Mutating an antibody Fv against an ankyrin repeat protein

The target was an ankyrin repeat protein from Vitrella brassicaformis: MADEYEVVEALFKAAEKGECASVTQMIKTHGVAILDKRNDSGNTPFLAALDEVGAMQVMYDAYGPSILKQTDKLGRTAMHEAALLGKLAAVNQLLEWDPKLIDARDITDTAKRRTLTHRPLRAA

The starting binder was an antibody Fv: VH: QVQLVQSGAEVKKPGASVKVSCKASGYTFKRGNISWVRQAPGQGLEWMGVILLGRLTFYAQKLQGRVTMTTDTSTSTAYMELRSLRSDDTAVYYCARLAKNRLDVWGQGTTVTVSS VL: DIQMTQSPSSLSASVGDRVTITCRASEDVSYYLSWYQQKPGKAPKLLIYAADILETGVPSRFSGSGSGTDFTLTISSLQPEDFATYYCQQLLTDITFGQGTKLEIK

Predicted complex (target, then binder):
């Protein structure tokens, strides 16, 4: 079997950088289940791509709407993380896919605390 | 045709509040996303904040604590309230629809003048 | 905060000229960049979004390019109705506008 660690690492880099063609090709080559893999922070590729709505769209289209239920190791979905970090583009896209995400527990309380945040996901 | 129609001009004294309305028509508002942008005389555009689906708000840090954005789905209307007005809040206030990550439709603007 | 710097702040041009306006972001904003046109006393009008997608009803003489930090609006053949102020705007984590570029008739 090819070195899974290197493939997964490449997927995360492509997802975080918004390299949509690379993400598409990796899904086709390795199957959609690769989107369930986690990095060292416990994030899936979808959860790691909150600065790149185009990559999120590619993964959403391939995986289906259930990707919105993926959680990090603290139990937070993409919607929780995007709202916490003030990722306005990601929040807007997530709500266009599923408006019911606005009803998720603690979403509004998190967003009210900070309007603008540092961009640690992009720096990390 | 998609429209945002704003309430009329306001003259206020320092320390007062103003509430500007923005009525949507020509599309289904119930989950509409409305951003507010202001423009002081002779100056550029300044983002104030956004309300998503009538519940989730993001405010510009400069205005945090002084601004409240709400919607009323039954009337397809968004509201922006700015409190503790100062003379440098004198501006034209715009509402704009946020759709597909851009401000595609704008209201006509509401002039708010803050003077003694 | 992401700062958007437009260049030039103003320019004079003649009808028929090719005009280029640039916008630089202080941080990588990917393709989350829009361009707006504003005439005196009027609301801004969206021209281009996602860096290079022309909004419906906008003339094809307008085009956008760039990604990351450096973006360009081009008007290929300037028309009388194009004399206005142009703003770039990013929407990654908030909304920030450039300071504007005033395009005047020469």
């Amino acid at each position: 079997m090819a070195d899974e660690y290197e493939v997964v690492e490449a997927l995360f880099k492509a997802a975080e950088k918004g390299e949509c063609a690379s993400v598409t090709q990796m899904i086709k080559t390795h199957g959609v289940a690769i989107l369930d893999k986690r990095n060292d922070s416990g994030n899936t590729p979808f959860l790691a791509a909150l600065d790149e709505v185009g990559a999120m769209q590619v993964m959403y289209d391939a995986y289906g709407p259930s990707i919105l239920k993926q959680t990090d190791k603290l139990g937070r979905t993409a919607m929780h993380e995007a709202a916490l970090l003030g990722k306005l583009a990601a929040v807007n896209q997530l709500l266009e896919w599923d408006p019911k995400l606005i009803d998720a527990r603690d979403i509004t309380d998190t967003a009210k605390r900070r309007t603008l945040t540092h961009r640690p996901l992009r720096a990390a | 045709q998609v429209q945002l129609v704003q309430s009329g001009a306001e003259v206020k004294k320092p320390g007062a509040s103003v509430k500007v309305s923005c009525k949507a028509s020509g599309y289904t508002f119930k989950r509409g996303n409305i951003s507010w942008v202001r423009q002081a005389p002779g100056q550029g555009l300044e983002w104030m904040g956004v309300i998503l689906l009538g519940r989730l708000t993001f405010y510009a840090q400069k205005l945090q604590g002084r601004v409240t954005m709400t919607t009323d789905t039954s009337t397809s209307t968004a509201y922006m309230e700015l409190r503790s007005l100062r003379s440098d809040d004198t501006a034209v206030y715009y509402c704009a629809r946020l759709a597909k990550n851009r401000l595609d439709v704008w209201g006509q603007g509401t002039t708010v003048t803050v003077s003694s | 905060d992401i700062q958007m710097t437009q260049s030039p702040s103003s320019l004079s041009a003649s009808v028929g000229d090719r005009v280029t306006i640039t916008c630089r972001a202080s941080e990588d904003v990917s393709y989350y960049l829009s361009w707006y046109q504003q005439k005196p006393g009027k609301a801004p009008k969206l021209l281009i979004y996602a860096a290079d997608i022309l909004e419906t009803g906008v003339p094809s003489r307008f085009s956008g390019s760039g990604s990351g930090t450096d973006f360009t609006l081009t008007i290929s053949s300037l028309q009388p109705e194009d004399f206005a102020t142009y703003y770039c705007q990013q929407l990654l984590t908030d909304i920030t506008f450039g300071q504007g570029t005033k395009l005047e008739i020469k």

The site was mostly helical. Target Leu88 and Ala89 lay where the two antibody chains met, heavy-chain CDR-H2 covered target Leu95, Pro99 and Ile102, and the light chain reached target Asp51 to Gly54. Residues are numbered sequentially along each chain, not by an antibody scheme. All structures and effects on binding here are a prediction model's estimates, not measurements.

Each mutant was compared with the parent, the best design so far. The first combined heavy-chain phenylalanine 58 to isoleucine with light-chain leucine 92 to glutamine and isoleucine 95 to leucine. All three original residues contacted target Leu88. After these mutations, the binder likely bound far more loosely. It could not be placed reliably, perhaps because so much around Leu88 changed at once.

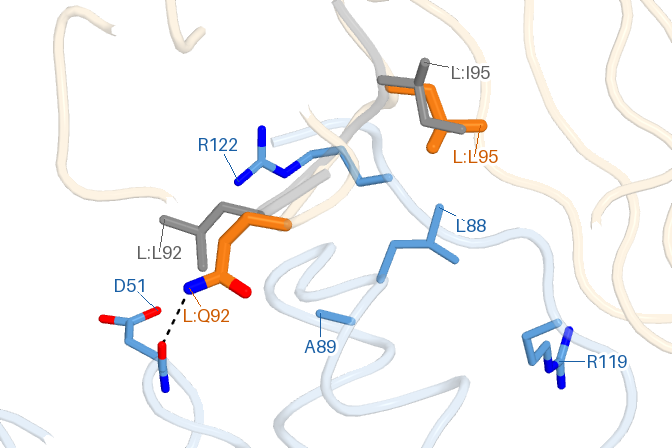
Light-chain leucine 92 to glutamine and isoleucine 95 to leucine, old side chains gray and new ones orange, with target Asp51, Leu88 and Ala89 in blue. Throughout, dashed lines are the polar contacts of just the one model drawn; some don't hold up in repeat predictions, and the text doesn't count them.

Consider next light-chain leucine 92 to asparagine. The leucine rested against target Asp51 and made backbone hydrogen bonds to Leu88 and Ala89. The mutation hardly changed predicted binding. Asparagine kept only the bond to Leu88, suggesting that the other contacts were dispensable.

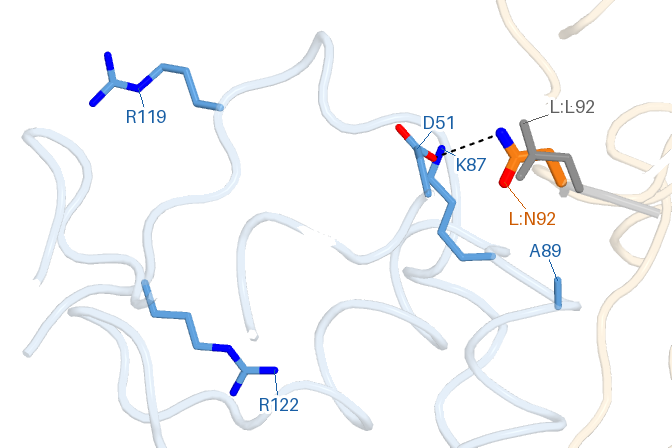
Light-chain leucine 92 to asparagine, with target Asp51, Lys87 and Ala89.

Light-chain threonine 93 to lysine replaced a residue that grazed target Gly86, Lys87 and Leu88. Predicted binding strength seemed level with the parent's. Lysine also reached target Leu85, but its contacts were probably too slight to matter.

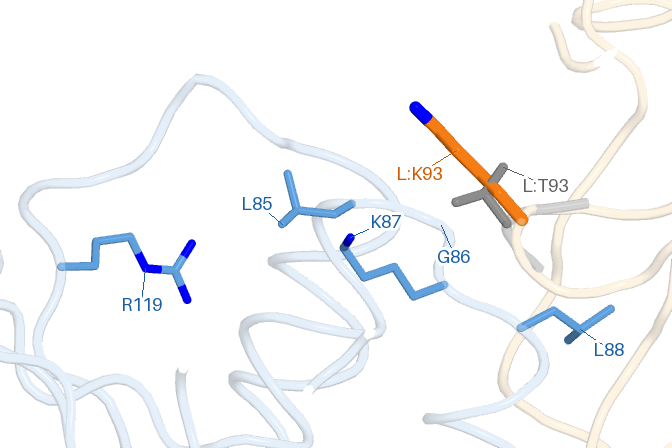
Light-chain threonine 93 to lysine, with target Leu85 to Leu88.

Heavy-chain phenylalanine 58 to leucine came with light-chain leucine 91 to arginine and aspartate 94 to leucine. Phe58 and Leu91 pressed against target Leu88, which Asp94 only brushed. The model said this greatly weakened the interface. No dependable pose emerged; losing the ring or putting a charge beside Leu88 could have been responsible.

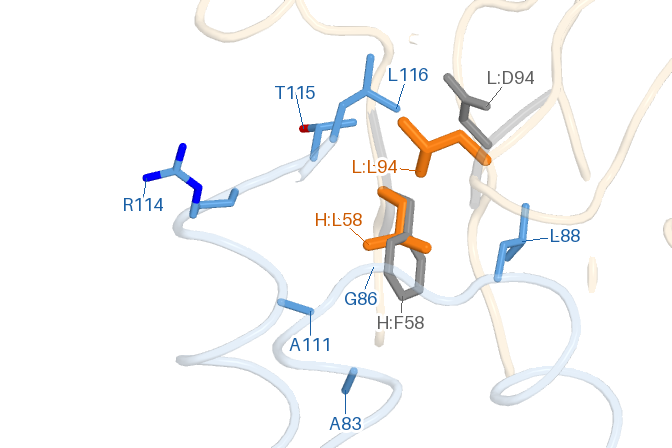
Heavy-chain phenylalanine 58 to leucine and light-chain aspartate 94 to leucine, laid onto the parent's pose, with target Ala83, Gly86 and Leu88.

Heavy-chain arginine 31 to isoleucine altered a residue in faint contact with target Pro99. The predicted effect was neither stronger nor weaker binding. Isoleucine found no lasting partner.

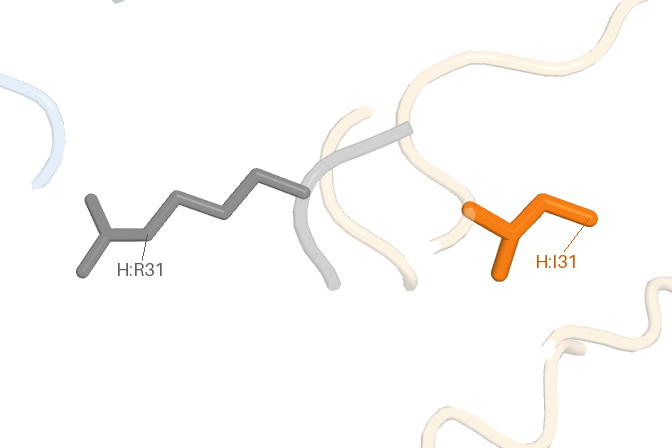
Heavy-chain arginine 31 to isoleucine, with the parent laid onto the new pose and no target residue near enough to draw.

Heavy-chain arginine 31 to serine put a small polar group at the same spot near target Pro99. After this mutation, the binder was expected to bind as before. Serine made no stable contact either, so the position seemed peripheral in this parent.

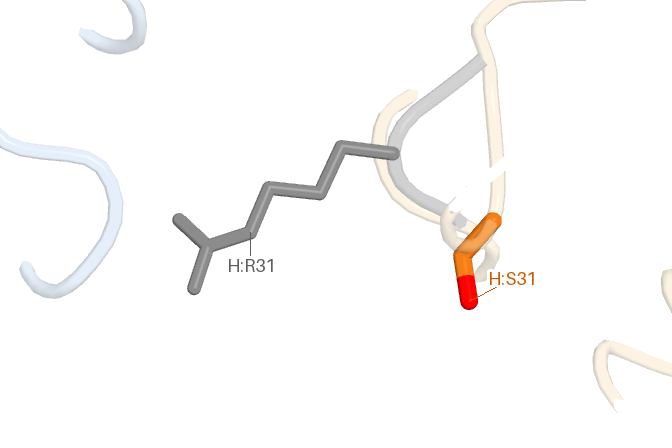
Heavy-chain arginine 31 to serine, with the parent laid onto the new pose and no target residue in range.

Now take light-chain aspartate 94 to serine, at the fringe of target Leu88. It made no real difference to modelled binding. Ser94 gained a backbone hydrogen bond to target Gly86, apparently too little by itself.

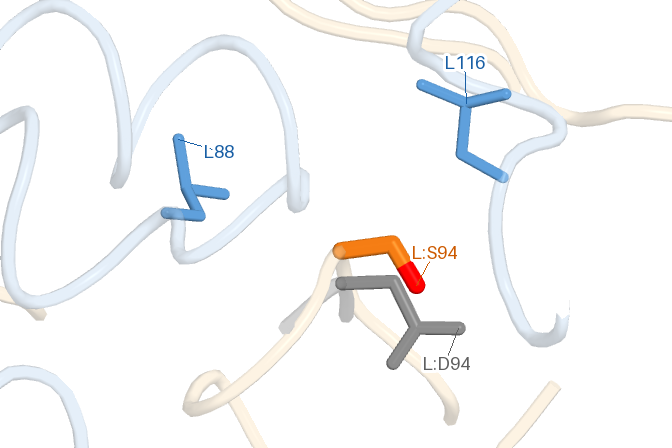
Light-chain aspartate 94 to serine, with target Leu88 and Leu116.

Heavy-chain alanine 99 to lysine and lysine 100 to asparagine changed two neighbours of target Glu96: Ala99 skimmed it, and Lys100 made a backbone hydrogen bond to it. Computed binding strength seemed on a par with the parent's. The pose shifted but the bond survived, plausibly because it did not need the lysine side chain.

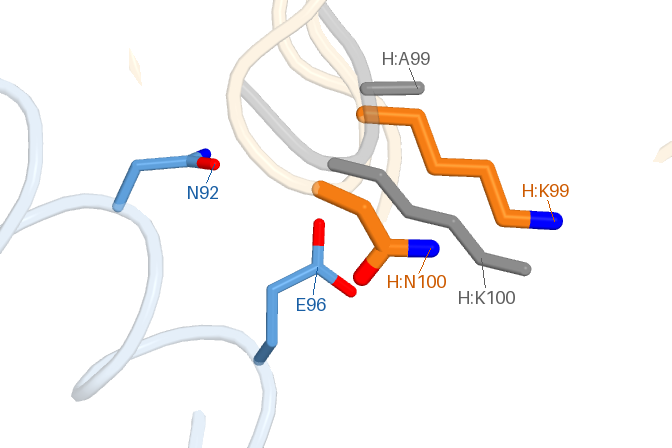
Heavy-chain alanine 99 to lysine and lysine 100 to asparagine, with target Asn92 and Glu96.

Heavy-chain arginine 55 to glycine was paired with light-chain leucine 91 to glycine. Arg55 lay against target Ile102 and Thr108 and formed a salt bridge with Asp103, while Leu91 covered target Leu88 and Ala89. The model said the interface was about as strong as before. Both glycines lost those contacts, but the binder sat differently, so this said little about their worth in the original pose.

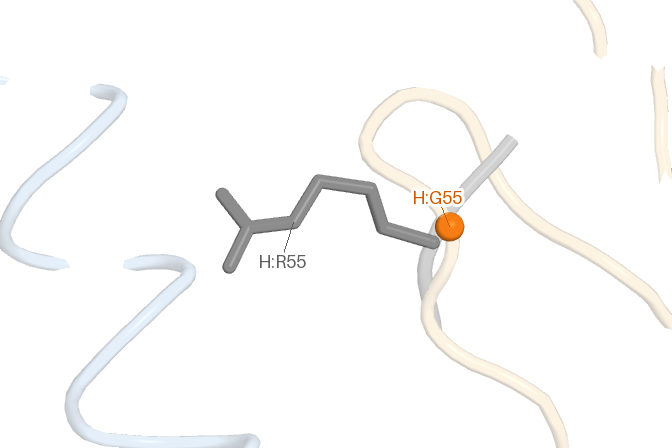
Heavy-chain arginine 55 to glycine, with the parent laid onto the new pose and no target residue close enough to show.

Light-chain tyrosine 32 to glutamine replaced a ring that leaned on target Val53 and Ala89 and hydrogen-bonded to the Val53 backbone. The predicted effect was much stronger binding, and this mutant became the parent. Glutamine only grazed those residues, so the contacts did not explain the gain. Possibly the bulky ring had hindered the fit nearby.

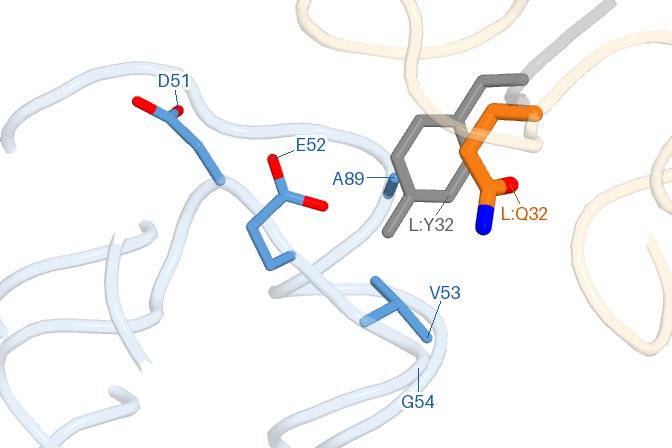
Light-chain tyrosine 32 to glutamine, with target Val53 and Ala89.

Heavy-chain asparagine 101 to glutamine came with light-chain leucine 91 to isoleucine. Asn101 hydrogen-bonded to target Ala89 and Asn92, and Leu91 sat against target Leu88 and Ala89. After both mutations, the binder was predicted to bind as before. Gln101 traded the bond to Ala89 for a second to Asn92 and Ile91 kept the packing, seemingly an even exchange despite a few new contacts elsewhere.

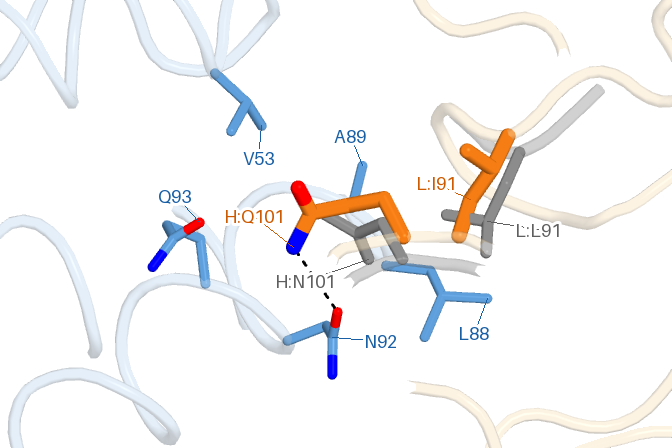
Heavy-chain asparagine 101 to glutamine and light-chain leucine 91 to isoleucine, with target Leu88, Ala89 and Asn92.

Consider heavy-chain arginine 31 to tyrosine and lysine 100 to serine, together with light-chain leucine 92 to tyrosine. In this parent Arg31 formed a salt bridge with target Asp103, Lys100 bonded to target Glu96, and Leu92 met target Asp51, Leu88 and Ala89. The combination badly hurt predicted binding. The pose shifted, the salt bridge vanished, and Tyr92 gained a hydrogen bond to Asp51 while losing the one to Leu88. Ser100 kept its bond. Lost charge or added bulk may have been the cause, but neither was isolated.

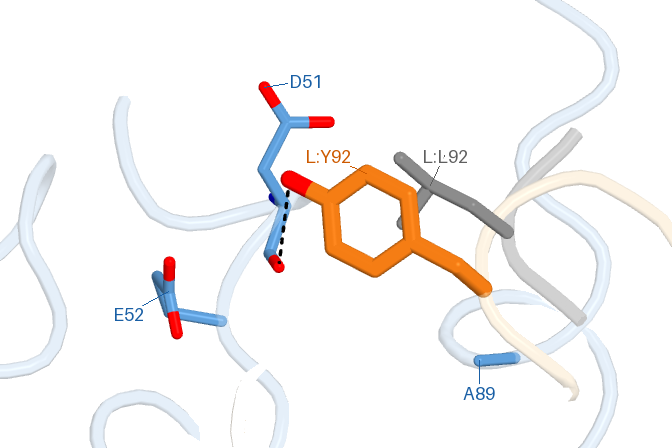
Light-chain leucine 92 to tyrosine, with target Asp51, Glu52 and Ala89.

Heavy-chain lysine 100 to asparagine, at the backbone bond to target Glu96, was then tried alone. Modelled binding strength seemed level with the parent's. The bond persisted, again suggesting that it did not depend on the side chain.

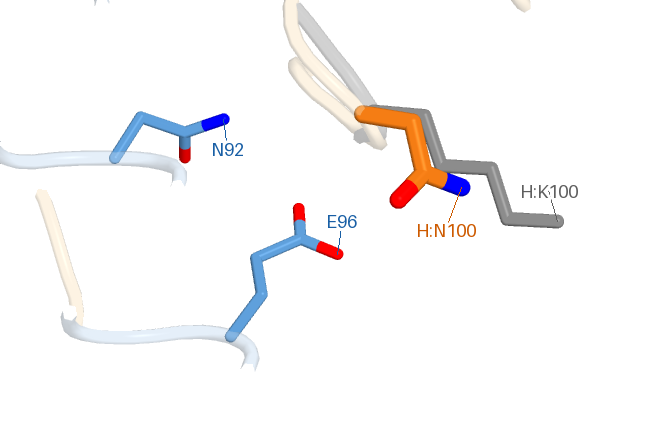
Heavy-chain lysine 100 to asparagine, with target Asn92 and Glu96.

Heavy-chain leucine 52 to threonine changed a residue nestled against target Leu95. The model said this weakened the interface sharply. Threonine still touched Leu95, but being shorter and partly polar, it probably covered that hydrophobic surface less well.

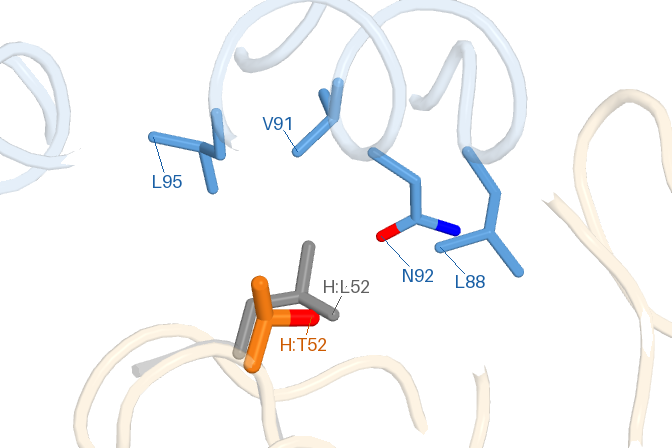
Heavy-chain leucine 52 to threonine, with target Val91, Asn92 and Leu95.

Heavy-chain lysine 100 to asparagine returned alongside light-chain aspartate 94 to leucine. Lys100 bonded to target Glu96, and Asp94 brushed target Leu88. The predicted effect was stronger binding, and both mutations were carried forward. Leu94 lay against target Gly86 and made a backbone hydrogen bond with it, while Asn100 kept only faint contacts. Heavy-chain Phe58 reached target Ala83, and the backbone bond to target Ala89 passed from light-chain Leu92 to Leu91. Since Asn100 alone had been neutral, Leu94 probably drove the gain, alone or with its help. Serine had made the same Gly86 bond in an earlier parent without benefit, which pointed to leucine's nonpolar packing.

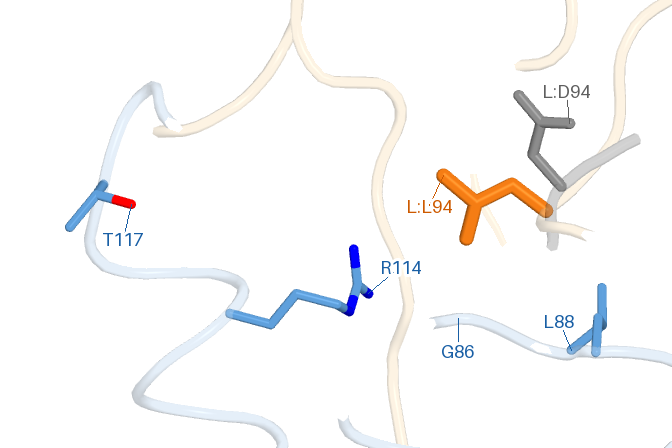
Light-chain aspartate 94 to leucine, with target Gly86 and Leu88.

The next mutant carried heavy-chain valine 50 to glycine, leucine 53 to isoleucine and arginine 55 to tyrosine. Val50 touched target Leu88, Leu53 spanned target Leu95, Pro99 and Ile102, and Arg55 met target Ile102 and Asp103. After these mutations, the binder was expected to bind far more loosely. The pose shifted, Gly50 had no steady partner, Ile53 kept only Ile102, and Tyr55 lost the salt bridge. Thinner coverage by CDR-H2 was a plausible cause, though no single mutation could be blamed.

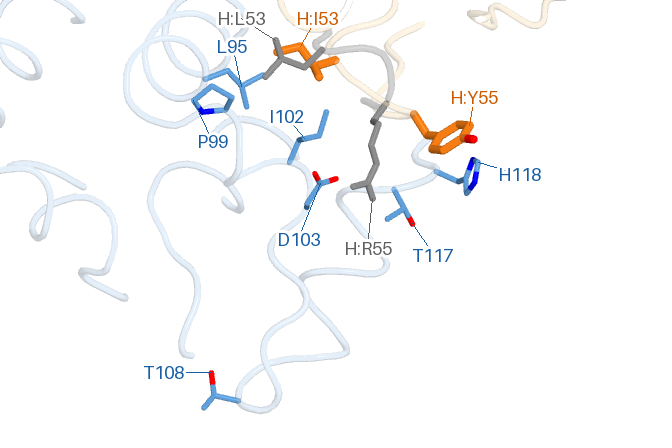
Heavy-chain arginine 55 to tyrosine and leucine 53 to isoleucine, with target Leu95, Pro99, Ile102 and Asp103.

Now take heavy-chain alanine 99 to lysine and asparagine 101 to glutamine, with light-chain leucine 91 to isoleucine. Ala99 had no stable contact, Asn101 bonded to target Ala89 and Asn92, and Leu91 met target Leu88 and Ala89. The combination helped predicted binding, and all three were kept. Gln101 made two hydrogen bonds to Asn92 and heavy-chain Asn100 added another. Lys99 skimmed target Asn92 and Glu96, and Ile91 stayed against Leu88. Richer bonding around Asn92 may explain the gain. These mutations had been neutral in other combinations on earlier parents, so the benefit seemed to depend on context.

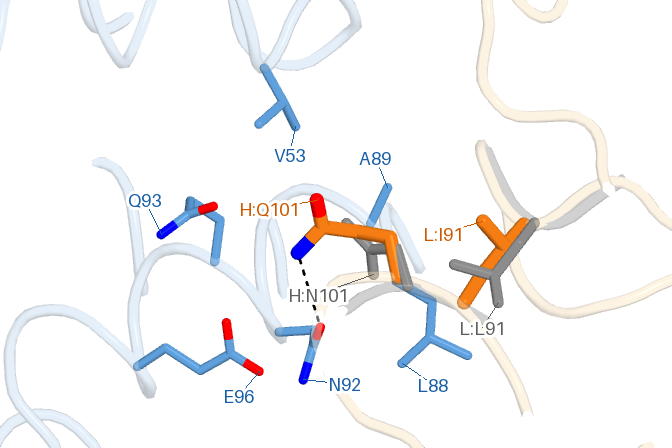
Heavy-chain asparagine 101 to glutamine and light-chain leucine 91 to isoleucine, with target Leu88, Ala89, Asn92 and Glu96.

That mutant was the best design overall: VH: QVQLVQSGAEVKKPGASVKVSCKASGYTFKRGNISWVRQAPGQGLEWMGVILLGRLTFYAQKLQGRVTMTTDTSTSTAYMELRSLRSDDTAVYYCARLKNQRLDVWGQGTTVTVSS VL: DIQMTQSPSSLSASVGDRVTITCRASEDVSYQLSWYQQKPGKAPKLLIYAADILETGVPSRFSGSGSGTDFTLTISSLQPEDFATYYCQQILTLITFGQGTKLEIK

It differed from the start by heavy-chain Lys99, Asn100 and Gln101 and light-chain Gln32, Ile91 and Leu94. Its predicted binding was far better, and its interface was modelled with confidence.

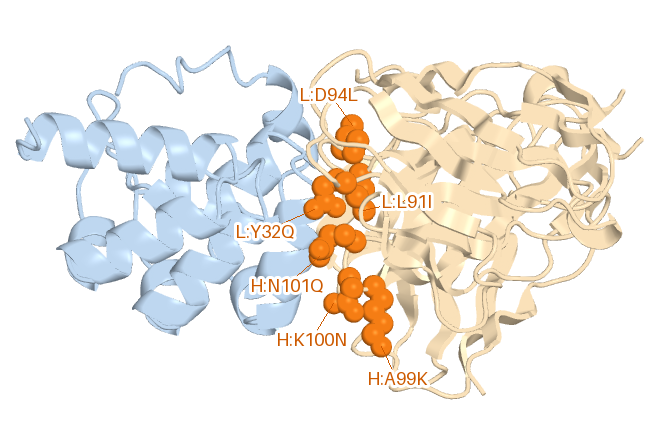
The final complex, with the target pale blue, the binder pale orange and side chains that differ from the start as orange spheres.

For this target, the predictions favored a hydrophobic collar around target Leu88, built from heavy-chain Val50, Phe58 and Leu98 and light-chain Ile91 and Ile95. They also favored leucines at heavy-chain 52, 53 and 56 over target Leu95, Pro99, Ile102 and Ile107, with heavy-chain Arg55 paired to target Asp103. Heavy-chain Asn100 and Gln101 supplied hydrogen bonds around target Asn92 and Glu96, and the backbone of light-chain 91, 92 and 94 bonded to target Ala89, Leu88 and Gly86. In the light chain, glutamine was preferred to tyrosine at 32, and probably leucine to aspartate at 94. The predictions argued against threonine at heavy-chain 52, against changing several residues of the collar or CDR-H2 at once, and against combining tyrosines at heavy-chain 31 and light-chain 92 with heavy-chain Ser100.